# Nanobody replacements against a CARD domain-containing protein

Target, a CARD domain-containing protein: MRESFEKQKRLLHDRYGAFSMEDRRRILCYLRKKNILTYRQMERLKHELLRLESKRVQCELDGNEVQAEAVESKILKKKEQFLKVLAQNKK

Starting nanobody, numbered sequentially along the chain: QVQLVESGGGSAQPGGSLRLSCAVSGSISRIHIMGWFRQAPGKQRELVARIIIGSGEANYADSVKGRFTISRDNGWNTVYLQSNSLKPEDSAVYYCNVIAFDPGGIFPDRYWGQGTQVTVSS

Predicted structure:
């Protein structure tokens, strides 16, 4: 159960790390120019991820590990959405 | 990209004090939250203190409230944990943690230091 989550996190980290800073910047610049709706969706995902990270920290401070892990699962789903768009636009 | 270097750990007597430091370096962009976790052998890692960088708001776990103080140095991206009235149960590896973007990063992520040992004699 926890091992499955840790495996998912490692795979997600590896996928994100496969994009250089230049690749990520180039993809976002392209989307802003050619697909503004997708670009704005990615900006909304960034803001949601910040909100979720803050919630996760509060849960951790309260010692509520069950809720902290539930929030982490939501974070992983949002990061996966983000990475799919990056992968589809890697050029 | 972001590197965290902890220092200030070591041995203390009960009732003593240690000041832990965490210097954040590398391509620093938007640090949102800084915090200190600790992990004793056989226990889960627990968040002890966190500070929100924008507001300066600090909060603590009940186990350290009134004894530990988290603070920051805005000029050097350093966070401190002043640990007073130390008890044997405070013995643990202490990890600095930040939630931040790197300069080319697209979303916030967590970055961890390597940890520094705090040992309070029993």
């Amino acid at each position: 159960m926890r091992e499955s989550f840790e495996k998912q996190k490692r795979l997600l980290h590896d996928r994100y790390g496969a994009f250089s800073m230049e690749d990520r910047r180039r993809i976002l610049c392209y989307l802003r120019k050619k697909n503004i709706l997708t670009y704005r969706q990615m900006e909304r995902l960034k803001h949601e991820l910040l909100r979720l990270e803050s919630k996760r920290v509060q849960c951790e401070l309260d010692g509520n590990e069950v809720q902290a892990e539930a929030v982490e699962s939501k974070i992983l789903k949002k990061k996966e959405q983000f990475l799919k768009v990056l992968a589809q636009n890697k050029k | 990209q972001v590197q965290l270097v902890e220092s200030g750990g070591g041995s203390a007597q009960p009732g003593g004090s240690l000041r832990l430091s965490c210097a954040v370096s590398g391509s620093i962009s938007r640090i949102h939250i800084m915090g200190w976790f600790r992990q004793a052998p056989g226990k889960q890692r627990e968040l002890v203190a966190r500070i929100i960088i924008g507001s300066g708001e600090a909060n603590y776990a009940d186990s350290v409230k009134g004894r530990f103080t988290i603070s920051r140095d805005n000029g050097w991206n350093t966070v401190y944990l002043q640990s007073n009235s130390l008890k044997p149960e405070d013995s643990a590896v202490y990890y600095c943690n930040v939630i931040a973007f790197d300069p080319g990063g697209i979303f916030p992520d967590r970055y961890w230091g390597q940890g520094t040992q705090v040992t309070v004699s029993s």

All structures and binding effects described here are computed, not measured.

## R50->Y

The replacement R50->Y, in the binder's CDR2, is predicted to improve binding. Tyrosine keeps arginine's contact with target V57 and hydrogen bond to Q58, and adds packing against Q58 and L61. Its ring probably covers this partly nonpolar helical surface better. The candidate becomes the best design so far.

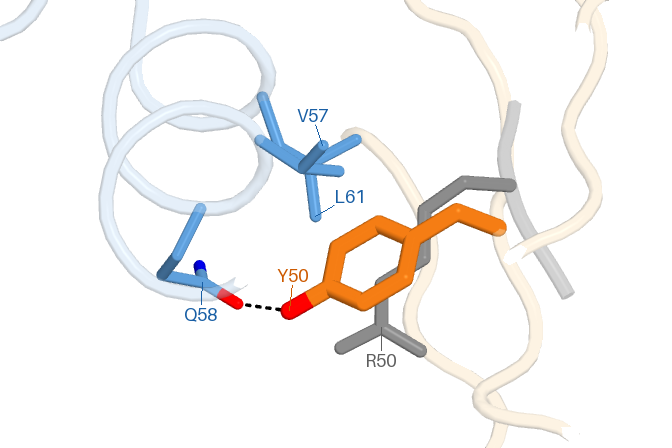
R50->Y, with the old side chain gray, the new one orange, and target V57, Q58 and L61 blue. In every panel, a dashed line is a polar contact in that particular model; only those that persist from model to model count as bonds in the text.

## I99->K

In CDR3, I99->K is strongly disfavored by the calculation. Isoleucine rests against target E53, whereas the lysine candidate has no reliable pose. Although lysine could complement glutamate's charge, nonpolar packing may matter more here.

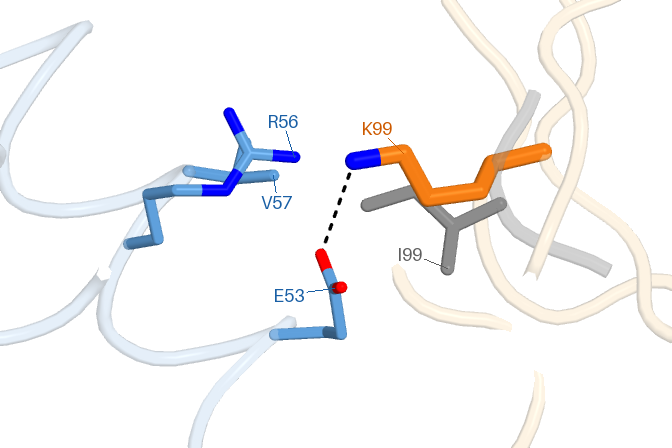
I99->K beside target E53, R56 and V57.

## I33->T

The CDR1 replacement I33->T is predicted to diminish binding. Isoleucine lies against target S54 and V57, while the smaller, more polar threonine makes no lasting contact. Hydrogen bonds from binder H32 to target S54 and from the binder's I106 backbone to target Y16 also disappear, suggesting wider loosening.

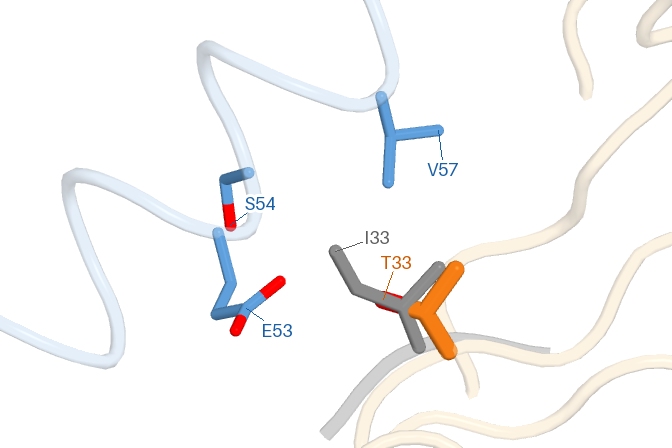
I33->T near target E53, S54 and V57.

## G104->W, I106->V and R110->D

Together, the CDR3 replacements G104->W, I106->V and R110->D are predicted to boost binding. Tryptophan reaches target M21 and R25, where glycine only grazes the surface. Valine loses target L28 but keeps K46, F82 and the backbone hydrogen bond to Y16.

At binder position 110, arginine pairs with target E60 but sits near the positive R56. Aspartate instead forms salt bridges with target K9 and R56, although the negative E6 and E53 are close. This candidate alone cannot apportion the gain, and all three replacements are carried forward.

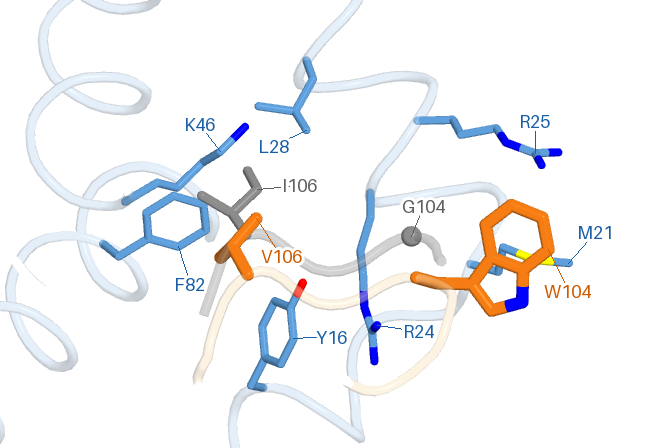
I106->V and G104->W among target Y16, M21, R25, L28, K46 and F82.

## H32->T

H32->T, in CDR1, is predicted to impair binding severely. Threonine still touches target L50 but lacks histidine's hydrogen bonds to the L50 backbone and to S54, probably because it is too short. Binder I33 also loses target V57.

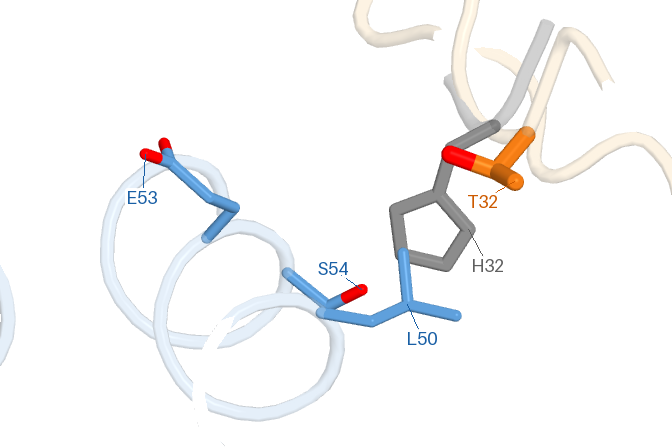
H32->T beside target L50, E53 and S54.

## F107->S

The calculation disfavors F107->S in CDR3. Phenylalanine nestles among target H13, Y16, L49, K79, F82 and L83. Serine retains Y16 and forms a hydrogen bond to K79, which apparently cannot compensate for vacating a largely hydrophobic pocket.

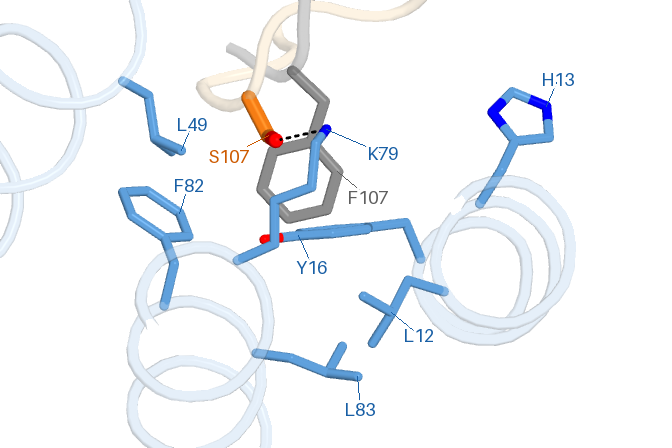
F107->S among target H13, Y16, L49, K79, F82 and L83.

## Y50->K

Y50->K is predicted to diminish binding sharply. Tyrosine covers target V57, Q58 and L61, but the lysine candidate cannot be placed with confidence. As with the original arginine, a flexible cation seems less suited to this patch than a ring.

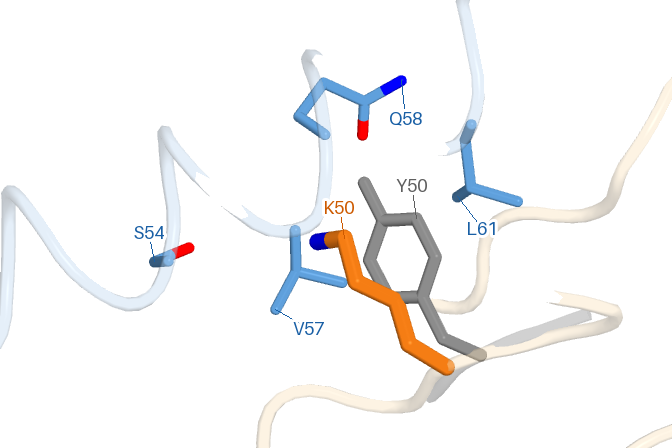
Y50->K near target S54, V57, Q58 and L61.

## F107->E

With F107->E, the candidate is heavily disfavored by the calculation. No dependable pose emerges, plausibly because burying a carboxylate where phenylalanine meets target L49, F82 and L83 is costly, even with K79 nearby.

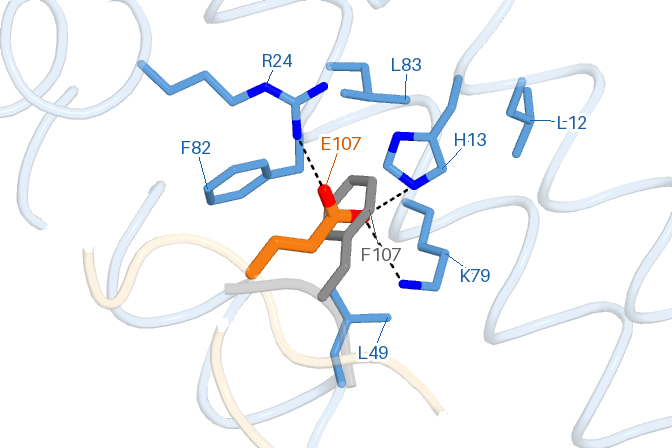
F107->E among target H13, L49, K79, F82 and L83.

## Y50->V, P108->M and D110->N

Combining Y50->V, P108->M and D110->N is predicted to impair binding greatly. The binder gives up its tyrosine ring, the charge that pairs with target K9 and R56, and a proline that contacts target L49 and E53. The resulting pose is uncertain, and no single replacement can be blamed.

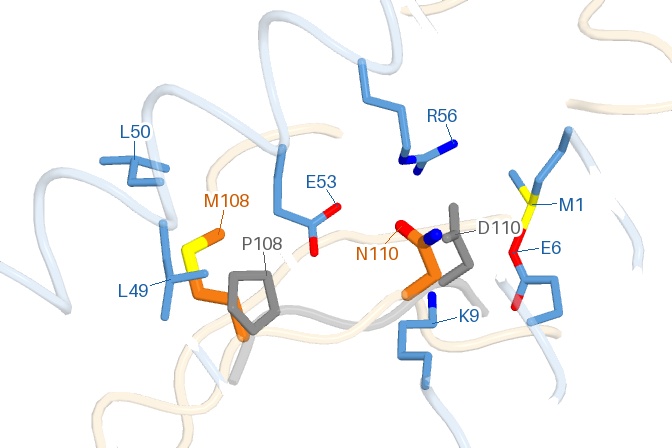
P108->M and D110->N near target K9, L49, E53 and R56.

## I99->F, G105->L and P108->S

The candidate carrying I99->F, G105->L and P108->S is strongly disfavored by the calculation. It adds bulk beside target E53 and where glycine skims target Y16 and R24, while removing proline's backbone constraint. CDR3 may change shape, but without a trustworthy pose the cause remains open.

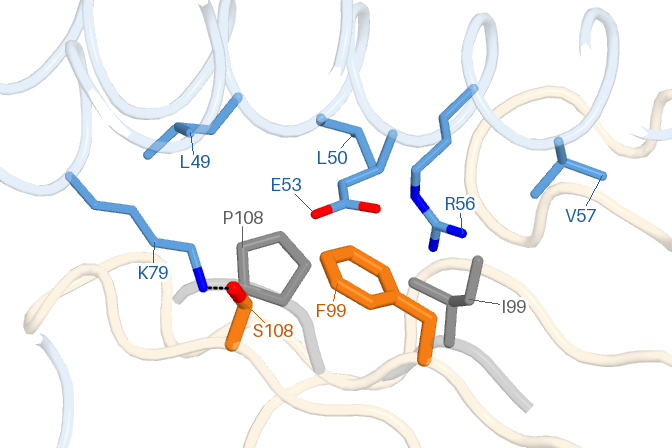
P108->S and I99->F near target L49, E53, R56 and K79.

## I33->N

I33->N is predicted to diminish binding substantially. Isoleucine's contacts with target S54 and V57 give way to an unresolved pose. Asparagine is similar in size but polar, so this result, like that for threonine, suggests a need for hydrophobic contact.

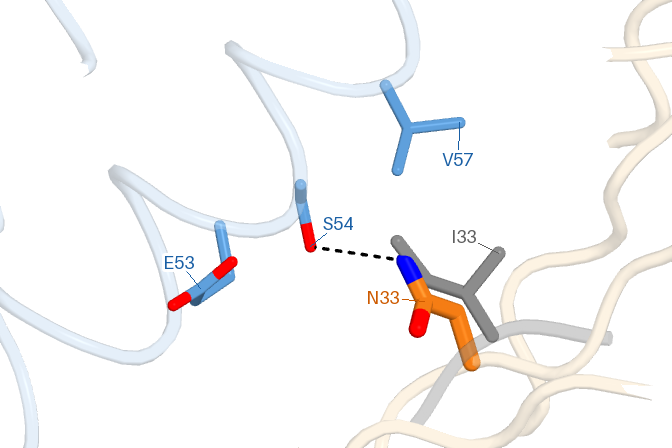
I33->N beside target E53, S54 and V57.

## D110->R

The reversion D110->R is predicted to impair binding. Arginine regains the salt bridge to target E60, but forfeits those to K9 and R56 and again brings positive charge near R56. Made alone, this change supports a contribution from aspartate to the earlier combined gain.

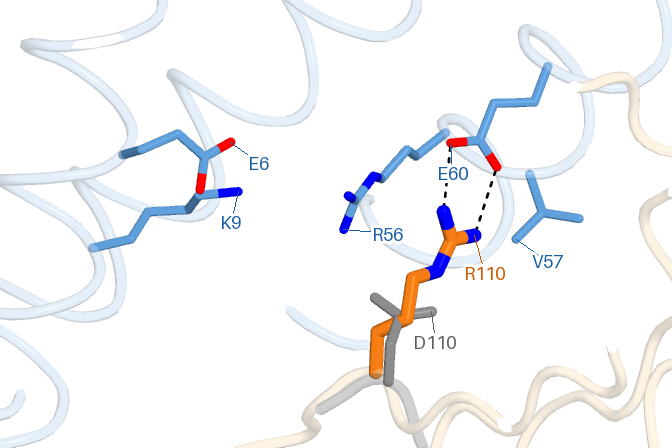
D110->R among target E6, K9, R56 and E60.

## G105->K

The calculation disfavors G105->K. Glycine only brushes target Y16 and R24, whereas lysine settles against Y16. The contacts do not explain the loss, though the loop may need glycine's flexibility.

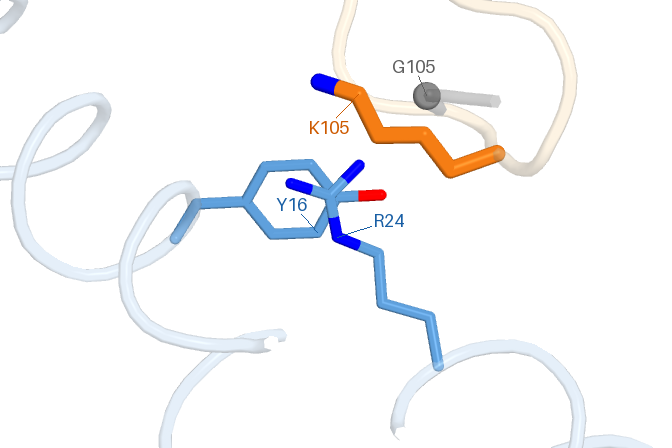
G105->K beside target Y16 and R24.

## W104->G

The reversion W104->G is predicted to improve binding. Tryptophan's packing against target M21 and R25 gives way to glancing contact with Y16, M21 and R24, so contacts alone do not account for the gain. Glycine may let the loop turn more easily. It joins Y50, V106 and D110 in the best design so far.

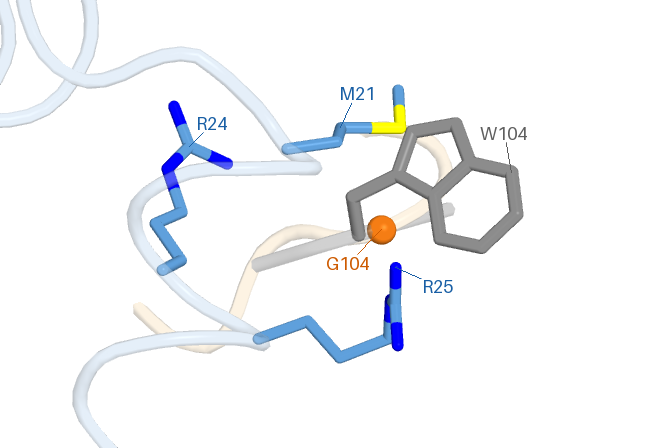
W104->G near target M21, R24 and R25.

## I33->L, F107->E and P108->W

Jointly, I33->L, F107->E and P108->W are predicted to impair binding severely. The pose shifts, and leucine touches target E53 and S54 but misses V57. Glutamate merely grazes target H13 and R24, while tryptophan meets H13 instead of proline's partners L49 and E53. Given its earlier result alone, F107->E could suffice to explain the loss.

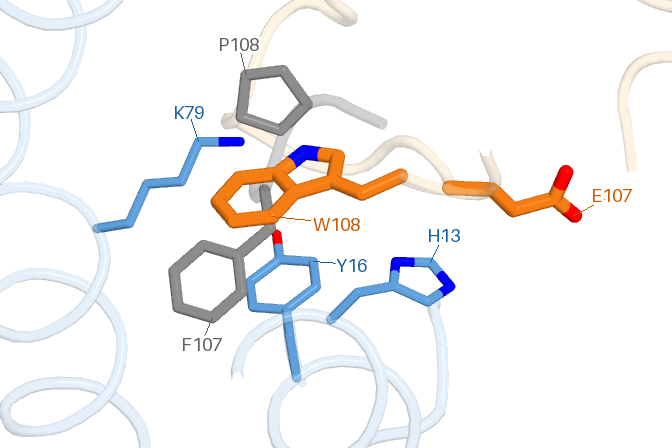
F107->E and P108->W near target H13, Y16 and K79, with the old binder superposed on the new pose.

## N59->K

In CDR2, N59->K is predicted to diminish binding. Asparagine lightly touches target L61, while lysine forms a hydrogen bond to Q58. Elsewhere, binder D109 loses its salt bridge to target R10, which may outweigh the new bond.

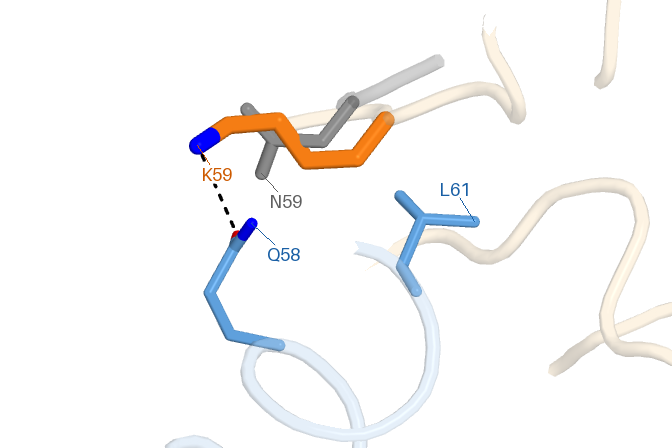
N59->K beside target Q58 and L61.

## F107->L

F107->L is strongly disfavored by the calculation. Leucine keeps target H13, Y16 and F82 but no longer reaches L49, K79 or L83, suggesting that hydrophobicity without the ring's size and shape is insufficient. The contacts do not clearly explain why the drop exceeds that for serine in an earlier background.

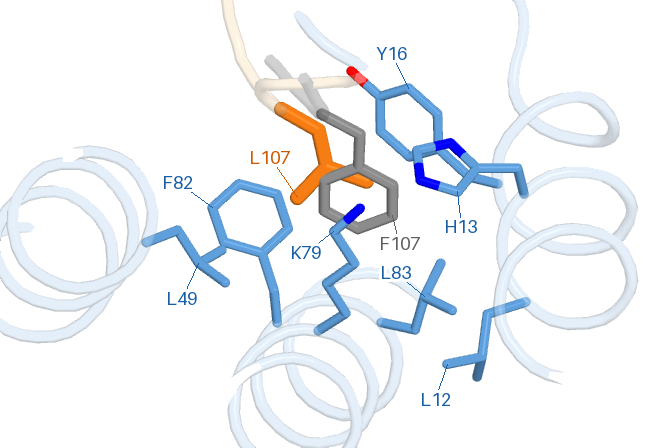
F107->L among target H13, Y16, L49, K79, F82 and L83.

## V106->L, F107->L and D109->S

The combination of V106->L, F107->L and D109->S is predicted to diminish binding sharply. Binder L106 trades packing against target Y16 and K46 for L28 and L86, and binder L107 again fills its pocket incompletely. Serine loses aspartate's salt bridges to target K9 and R10. Only F107->L has been examined alone, so the other contributions are uncertain.

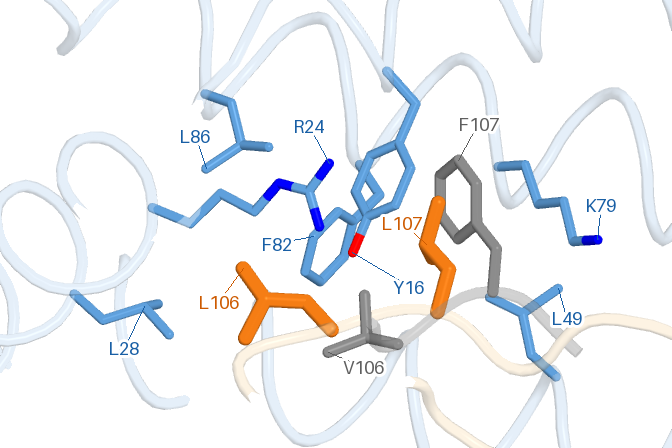
F107->L and V106->L among target Y16, L28, K79, F82 and L86.

## I33->E, G104->A and P108->S

Introducing I33->E, G104->A and P108->S is predicted to impair binding greatly. No credible pose results. Placing charge against target V57 is a plausible cause, but so is altering the glycine and proline that probably shape CDR3.

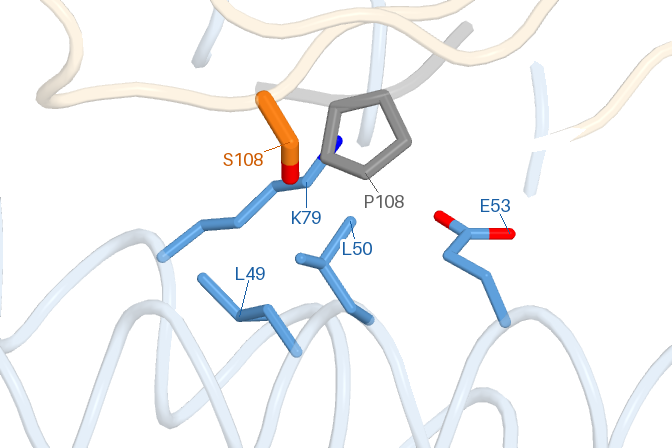
P108->S near target L49, L50, E53 and K79.

## The design with R50->Y, I106->V and R110->D

The best design overall carries R50->Y, I106->V and R110->D, which together are predicted to improve binding greatly over the starting nanobody.

Its sequence is: QVQLVESGGGSAQPGGSLRLSCAVSGSISRIHIMGWFRQAPGKQRELVAYIIIGSGEANYADSVKGRFTISRDNGWNTVYLQSNSLKPEDSAVYYCNVIAFDPGGVFPDDYWGQGTQVTVSS

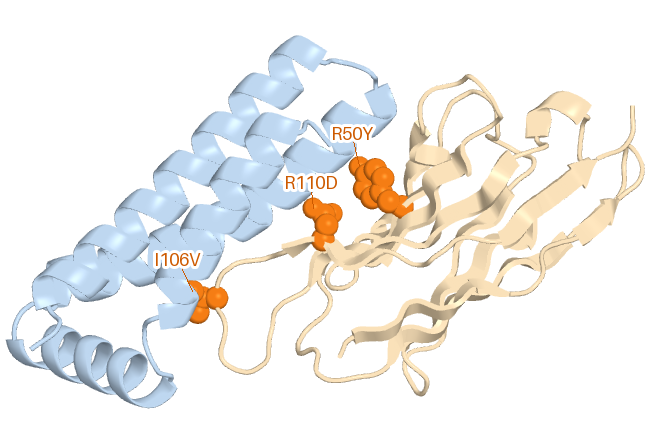
The final complex, with the target pale blue, the binder pale orange, and side chains that differ from the start as orange spheres.

The predictions favor a binder that engages two neighboring surfaces. Along the target helix from L50 to L61, they favor a hydrogen-bonding histidine at binder position 32, nonpolar isoleucines at 33 and 99, and an aromatic tyrosine at 50. The tyrosine's hydrogen bond to target Q58 is absent from the final model, so packing is probably its main contribution. Binder F37, L47 and F101 also contact this helix but remain untested.

On the adjoining surface, the calculation favors phenylalanine at binder position 107, filling the pocket around target Y16, L49 and F82, and aspartate over arginine at binder position 110, facing target K9 and R56. Binder V106 and P108 add packing and backbone hydrogen bonds, and D109 adds salt bridges, though none is varied alone.

The predictions argue against polar residues at binder position 33, lysine at 50, 59 or 99, smaller or charged residues at 107, and bulky side chains in place of glycines 104 and 105, even when they add contact with the target.